Replacements in a nanobody designed against a bacterial hydrolase

Target hydrolase: MIKTLLIDIGGVLLTNGWDRHERAKAIEHFGLEPEEFAMRHEMAFEEHEVGRITLDQYLDRAVFYKPRTFTCPEFKEFMFAQSAELPDMIAFIKELKAKHGLVVAAVSNEGRELQQFRIKKFKMEEYIDSFLISSFLFWRKPGETIFQIALDVTQSNPAETVFIDNLKLSVEVATTLGIHGVHHVDVASTRAKLAELGLSL

Starting nanobody (the binder), numbered sequentially: EVQLVESGGGVVQPGGSLRLSCAASGSINSINLSAWYRQAPGKQRELVALITSKGRIDSADSVKGRFTISRVNAKDTVYLQMNSLRPEDTALYYCYMIVKIGRRFRNYWGQGTLVTVSS

The structures and changes in binding described here are computed predictions, not measurements.

Carrying p.Asn107Thr in CDR3, the nanobody probably binds about as well as the starting design, which is the first template (the best design so far). Neither side chain holds a steady contact with the target, so there seems little to gain or lose. Binder Phe105 slips away from target Val103 at no evident cost, and the template is unchanged.

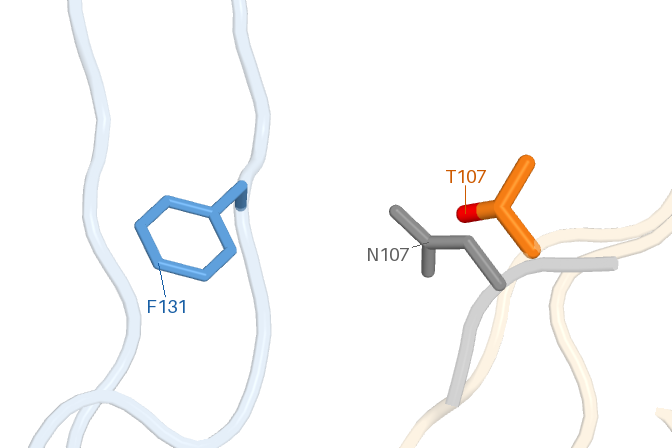
The p.Asn107Thr replacement near target Phe131, with the old side chain gray, the new one orange and target residues blue. Here and below, any dashes link polar atoms that lie close in one sampled model; the text goes by what most predictions agree on, which may be fewer bonds.

For p.Thr52Asn in CDR2, the predicted consequence is that binding worsens greatly. Binder Thr52 rests against target Asp152 and hydrogen-bonds to it, whereas the variant yields no reliable model of the complex. Asparagine can also donate a hydrogen bond, but its longer, flat amide may not fit where the compact hydroxyl does. The template keeps threonine.

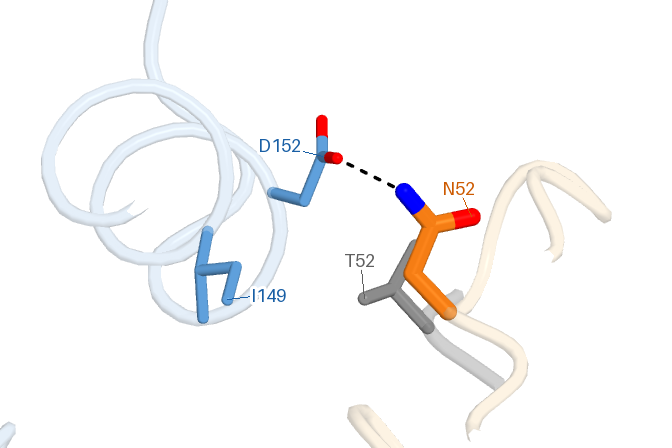
The p.Thr52Asn replacement with target Ile149 and Asp152.

Set against the template, p.Lys54Arg in CDR2 is predicted to bind more strongly. The lysine lies against target Asp152 and forms a salt bridge with it. Arginine preserves both interactions, leans on target Gln155 and adds hydrogen bonds to the backbone of target Leu151 and Ser156. Its guanidinium group can donate in several directions at once, which plausibly suits this cluster of acceptors. The variant becomes the template.

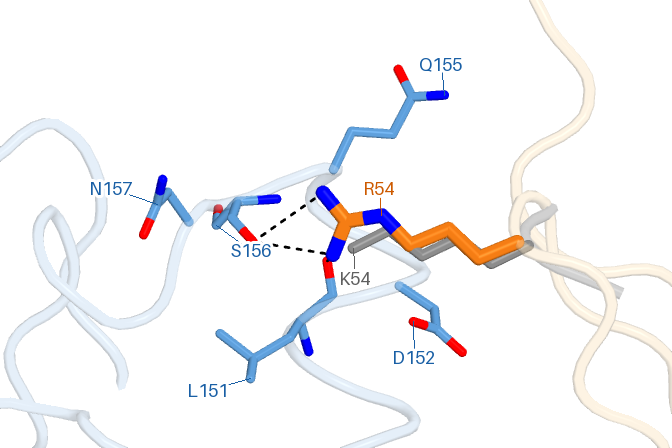
The p.Lys54Arg replacement with target Leu151, Asp152, Gln155, Ser156 and Asn157.

Carrying p.Thr52Asn together with p.Ile98Phe in CDR3, the nanobody is probably a much weaker binder than the template. The variant cannot be placed with confidence, so the original contacts, Thr52 with target Asp152 and Ile98 with target Val153, have no counterparts to examine. Because p.Thr52Asn had this effect alone, little is learned about phenylalanine at position 98. Neither replacement is kept.

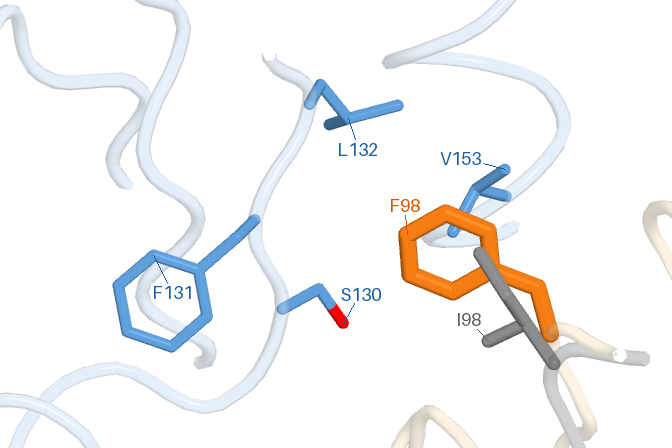
The p.Ile98Phe replacement with target Ser130, Phe131, Leu132 and Val153.

When p.Asp58Asn in CDR2 joins p.Arg104Lys and p.Phe105Leu in CDR3, predicted binding holds roughly level. Binder residue 58 lies against target Trp139 in either form, and residue 104 has no lasting contact in either. Phe105 spreads across target Val103, Asp129, Ser130, Val153 and Thr154, while leucine reaches only Ser130. The contacts do not explain why this loss is tolerated. The template stands.

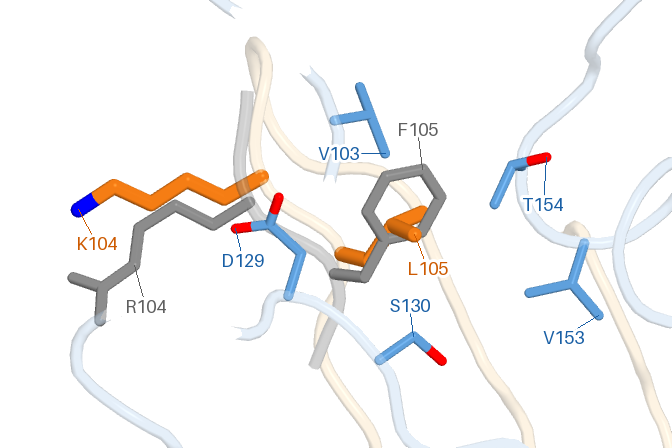
The p.Phe105Leu and p.Arg104Lys replacements with target Val103, Asp129, Ser130, Val153 and Thr154.

Compared with the template, p.Asn32Gln in CDR1 with p.Arg54Lys is computed to bind more weakly. Glutamine reproduces the asparagine's packing and backbone hydrogen bond at target Val153. Lysine still reaches target Ser156 but gives up the bond to the target Leu151 backbone and the salt bridge with Asp152. The earlier comparison at position 54 makes this reversion the likelier cause, and the variant is dropped.

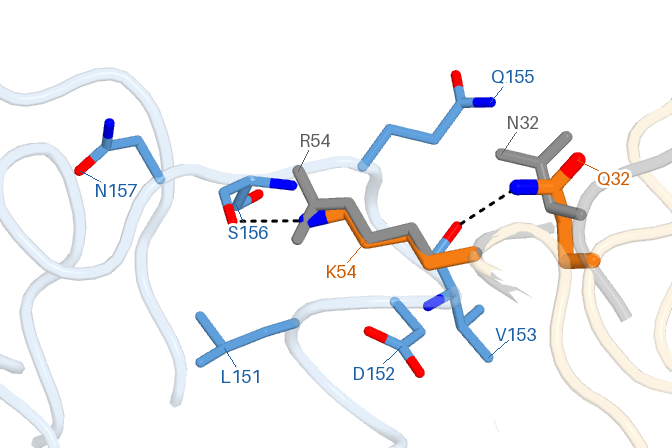
The p.Arg54Lys and p.Asn32Gln replacements with target Leu151, Asp152, Val153, Gln155, Ser156 and Asn157.

With p.Ser53Thr in CDR2 and p.Ile98Leu and p.Phe105Gln in CDR3, the nanobody is expected to bind far more weakly. Threonine loses the serine's hydrogen bond to the target Asp152 backbone, while leucine keeps the isoleucine's contact with target Val153. Glutamine trades the broad packing of Phe105 for hydrogen bonds to target Asp129, Ser130 and Val153. Those bonds may be poor compensation for a buried ring, though the loss at position 53 could also contribute. None is retained.

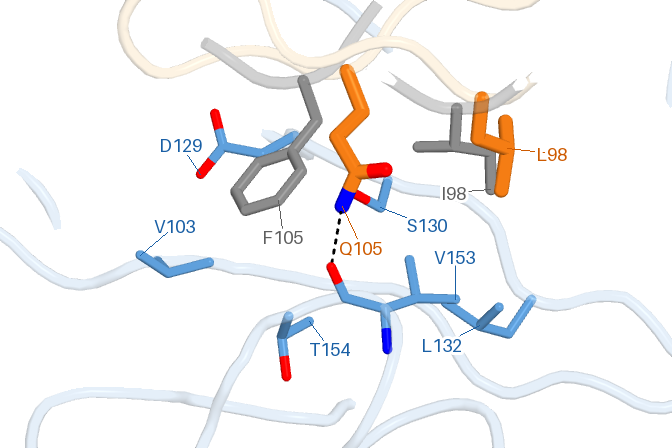
The p.Phe105Gln and p.Ile98Leu replacements with target Val103, Asp129, Ser130, Leu132, Val153 and Thr154.

The modelled consequence of p.Gly55Asp in CDR2 with p.Arg104Lys is that binding improves. Binder position 55 has no persistent target contact before or after. Arg104 has none in the template either, but lysine hydrogen-bonds to the backbone of target Glu125, despite approaching the like charge of target Lys97. The new bond may help, although the same lysine made no such contact in an earlier variant and Asp55 could act indirectly. Both replacements enter the template.

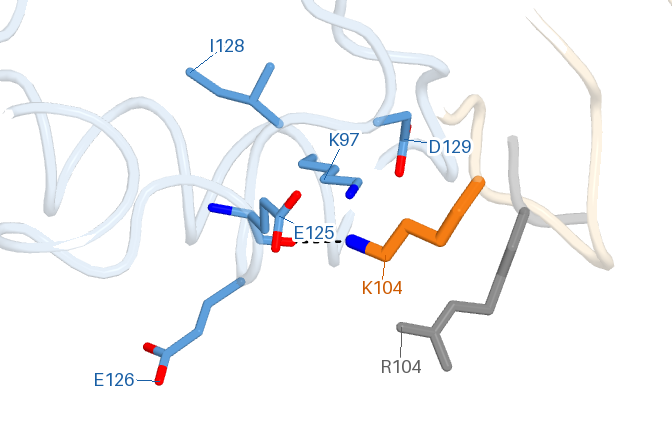
The p.Arg104Lys replacement with target Lys97, Glu125, Glu126, Ile128 and Asp129.

Relative to the template, p.Ser53Thr with p.Asn107Leu is predicted to be weaker. Threonine again forfeits the hydrogen bond to the target Asp152 backbone, resting on target Gln155 instead. Its extra methyl group may turn the hydroxyl away from its partner. Leucine, like the asparagine before it, only grazes target Phe136, which makes position 53 the more likely source of the decline. The template is unchanged.

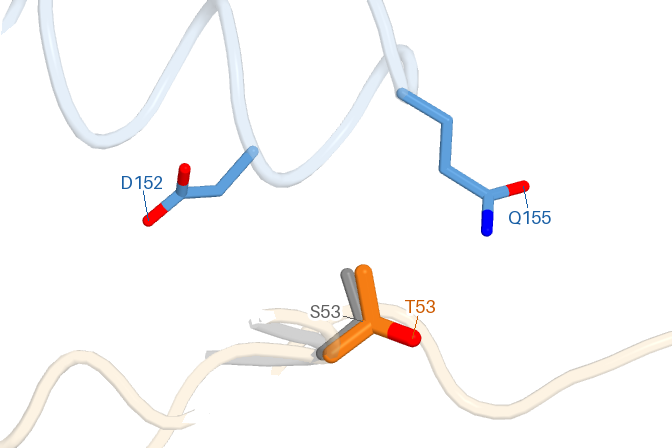
The p.Ser53Thr replacement with target Asp152 and Gln155.

Carrying p.Arg54Gly and p.Lys104Val, the nanobody is probably a far weaker binder. Arg54 bonds to the backbone of target Leu151, Gln155 and Ser156, whereas glycine merely brushes target Asp152. Valine cannot supply the lysine's bond to target Glu125 and scarcely meets target Asp129. Both positions appear to need the reach of a long hydrogen-bond donor, but their shares of the loss cannot be separated. The variant is set aside.

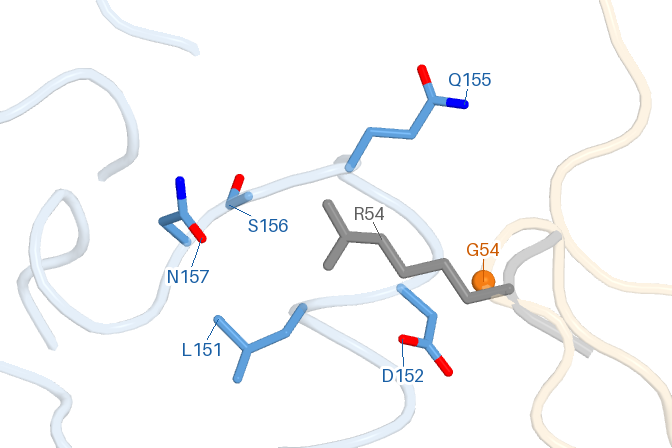
The p.Arg54Gly replacement with target Leu151, Asp152, Gln155, Ser156 and Asn157.

For p.Asp58Asn with the CDR3 replacements p.Arg106Lys and p.Asn107Leu, the prediction is that binding improves greatly. Asn58 stays against target Trp139, Lys106 gives up the arginine's salt bridge with target Glu125, and Leu107 now packs against target Phe136, a good nonpolar match where asparagine made only glancing contact. Elsewhere, binder Arg45 settles against target Arg52, binder Leu50 meets target Ile149 and binder Lys104 bonds to the target Ile128 backbone, while binder Tyr37 loses its bond to the target Phe136 backbone. Asn58 and Leu107 have each appeared in variants that brought no gain, so no single replacement can be credited. All three pass into the template.

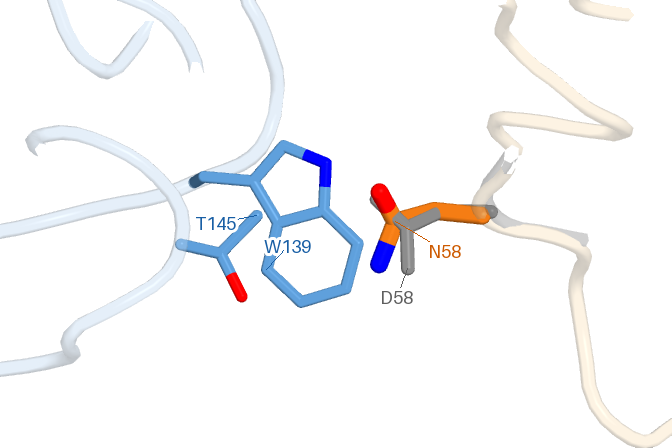
The p.Asp58Asn replacement with target Trp139 and Thr145.

Against this template, the combination of p.Asn32Tyr, p.Arg56Thr in CDR2 and p.Tyr96Ile in CDR3 is computed to be much weaker. Tyr32 still lies against target Val153 but lacks the asparagine's bond to its backbone. Thr56 offers target Asp152 a hydrogen bond in place of a salt bridge and no longer reaches target Gln148. Ile96 loses the tyrosine's contact with target Phe138, and binder Arg45 lets go of target Arg52. Any of these losses could matter, and none of the replacements is kept.

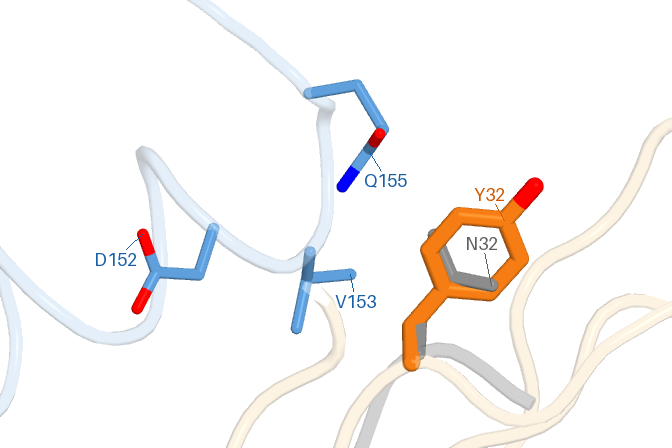
The p.Asn32Tyr replacement with target Asp152, Val153 and Gln155.

With p.Arg103Ser alone in CDR3, the nanobody is expected to bind much more weakly. The arginine forms a salt bridge with target Asp129 and a hydrogen bond to the target Leu102 backbone. Serine, short and uncharged, only skims Asp129, and the distant contacts of binder Arg45 with target Arg52 also disappear. The arginine's interactions seem to outweigh any repulsion from nearby target Lys97, and the template keeps it.

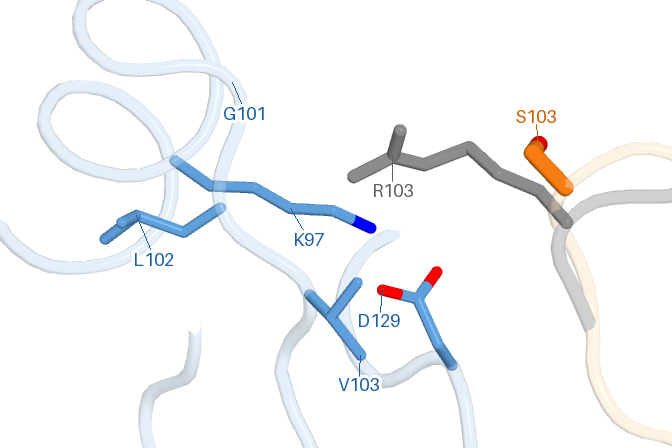
The p.Arg103Ser replacement with target Lys97, Gly101, Leu102, Val103 and Asp129.

The computed effect of p.Phe105Leu on its own is that binding worsens sharply. Leucine still touches target Ser130 and Thr154, but loses the packing against target Asp129 and Val153 and the main-chain hydrogen bond with Asp129. Binder Arg45 also leaves target Arg52 and Phe138. The same replacement was tolerated earlier, with other replacements and on another template, so the value of the ring appears to depend on context. Phe105 stays.

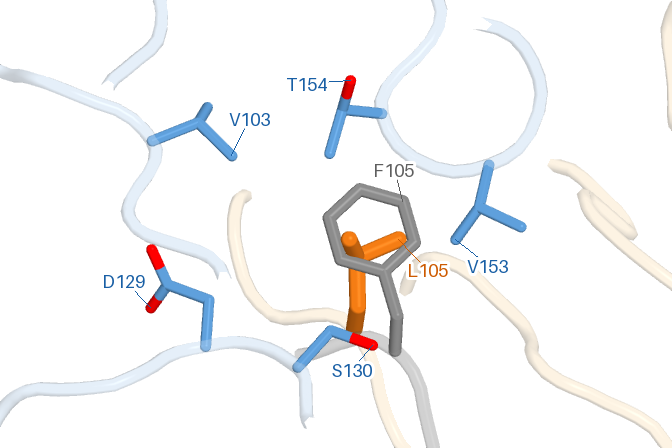
The p.Phe105Leu replacement with target Val103, Asp129, Ser130, Val153 and Thr154.

Compared with the template, p.Leu50Gly in CDR2 with p.Arg54Ser and p.Lys104Ala is predicted to be far weaker. No dependable bound arrangement emerges. The replacements remove the side chain that rests on target Ile149, the one that pairs with target Asp152 and the one that bonds to target Glu125, Ile128 and Asp129. Losing these anchors together plausibly leaves too little to hold the nanobody in place, and the variant is dropped.

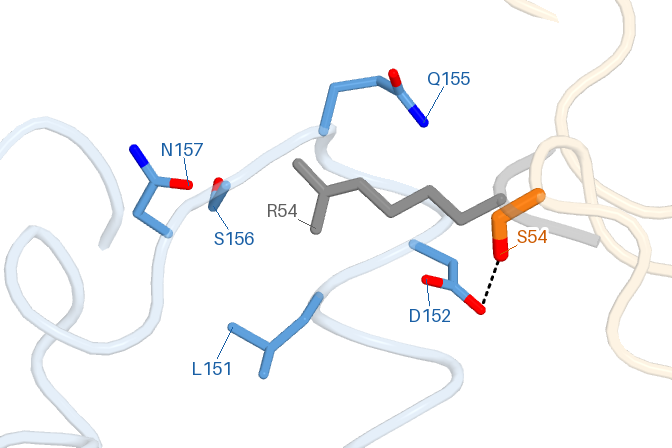
The p.Arg54Ser replacement with target Leu151, Asp152, Gln155, Ser156 and Asn157.

Carrying p.Thr52Ser and p.Phe105Trp, the nanobody is probably a weaker binder than the template. Serine preserves the threonine's contacts with target Asp152. Tryptophan keeps those of phenylalanine, adding packing against target Val103 and a hydrogen bond to the target Val153 backbone. These local contacts do not account for the decline. Binder Leu33 parts from target Val153 and binder Arg45 no longer packs against target Arg52, which may reflect poorer seating overall. The template stands.

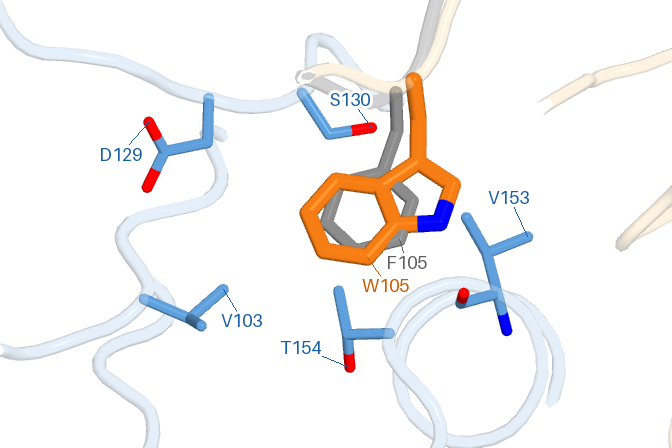
The p.Phe105Trp replacement with target Val103, Asp129, Ser130, Val153 and Thr154.

When p.Leu50Val is paired with p.Thr52Ala, modelled binding worsens greatly. Alanine has no hydroxyl to offer target Asp152 and lies against target Ile149 instead, while valine meets target Leu137 rather than Ile149. The whole nanobody shifts, taking binder Tyr37 off target Phe138 and binder Gln44 off target Arg52 and Ile53. The two shortened side chains may no longer hold CDR2 in register. Neither is carried forward.

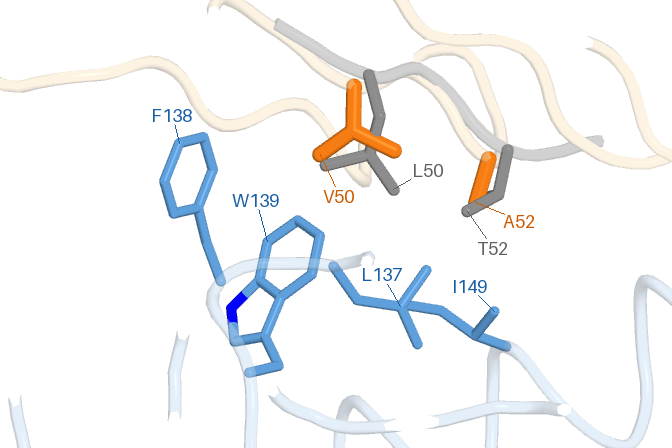
The p.Leu50Val and p.Thr52Ala replacements with target Leu137, Phe138, Trp139 and Ile149, the old binder being laid onto the new pose.

Set against the template, p.Thr52Leu is predicted to bind much more weakly. Leucine packs against target Ile149 and Asp152 but cannot make the threonine's hydrogen bond. Binder Arg54 also loses its bond to the target Leu151 backbone, and binder Arg45 leaves target Arg52. Taken with the asparagine, alanine and serine variants, this suggests that the site suits a small side chain bearing a hydroxyl. The template keeps threonine.

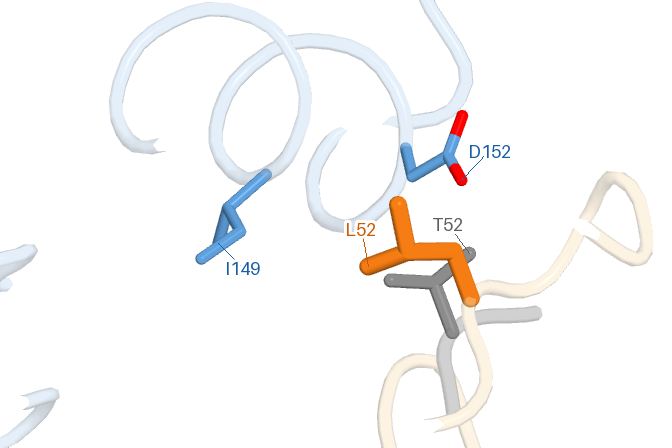
The p.Thr52Leu replacement with target Ile149 and Asp152.

The best design overall carries p.Lys54Arg, p.Gly55Asp, p.Asp58Asn, p.Arg104Lys, p.Arg106Lys and p.Asn107Leu. Its interface is modelled with confidence, and it is predicted to bind far more strongly than the starting nanobody.

Final nanobody: EVQLVESGGGVVQPGGSLRLSCAASGSINSINLSAWYRQAPGKQRELVALITSRDRINSADSVKGRFTISRVNAKDTVYLQMNSLRPEDTALYYCYMIVKIGRKFKLYWGQGTLVTVSS

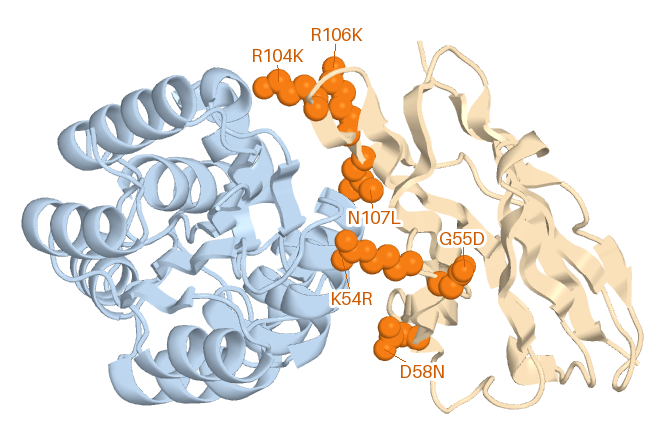
The whole final complex, with the target pale blue, the binder pale orange and side chains that differ from the start shown as orange spheres.

The predictions favor a binder that surrounds target Asp152 and its neighboring backbone with hydrogen-bond donors from CDR2: threonine at position 52, serine at 53 and arginine at 54, with Arg56 supplying another salt bridge. At target Asp129 they favor long, positively charged side chains, Arg103 and Lys104, even with target Lys97 close by, alongside phenylalanine at 105 to cover the surface extending to target Val153 and Thr154. Binder Asn32, Leu50, Tyr96 and Leu107 complete the fit at target Val153, Ile149, Phe138 and Phe136, respectively, although the evidence for these comes from combined replacements. Contact between binder framework Arg45 and target Arg52 accompanies the best design and is lost in many variants predicted to be weaker. The changes to avoid are a larger or nonpolar residue at binder position 52, threonine at 53, short side chains at 54, 103 or 104 and, in the final context, leucine at 105.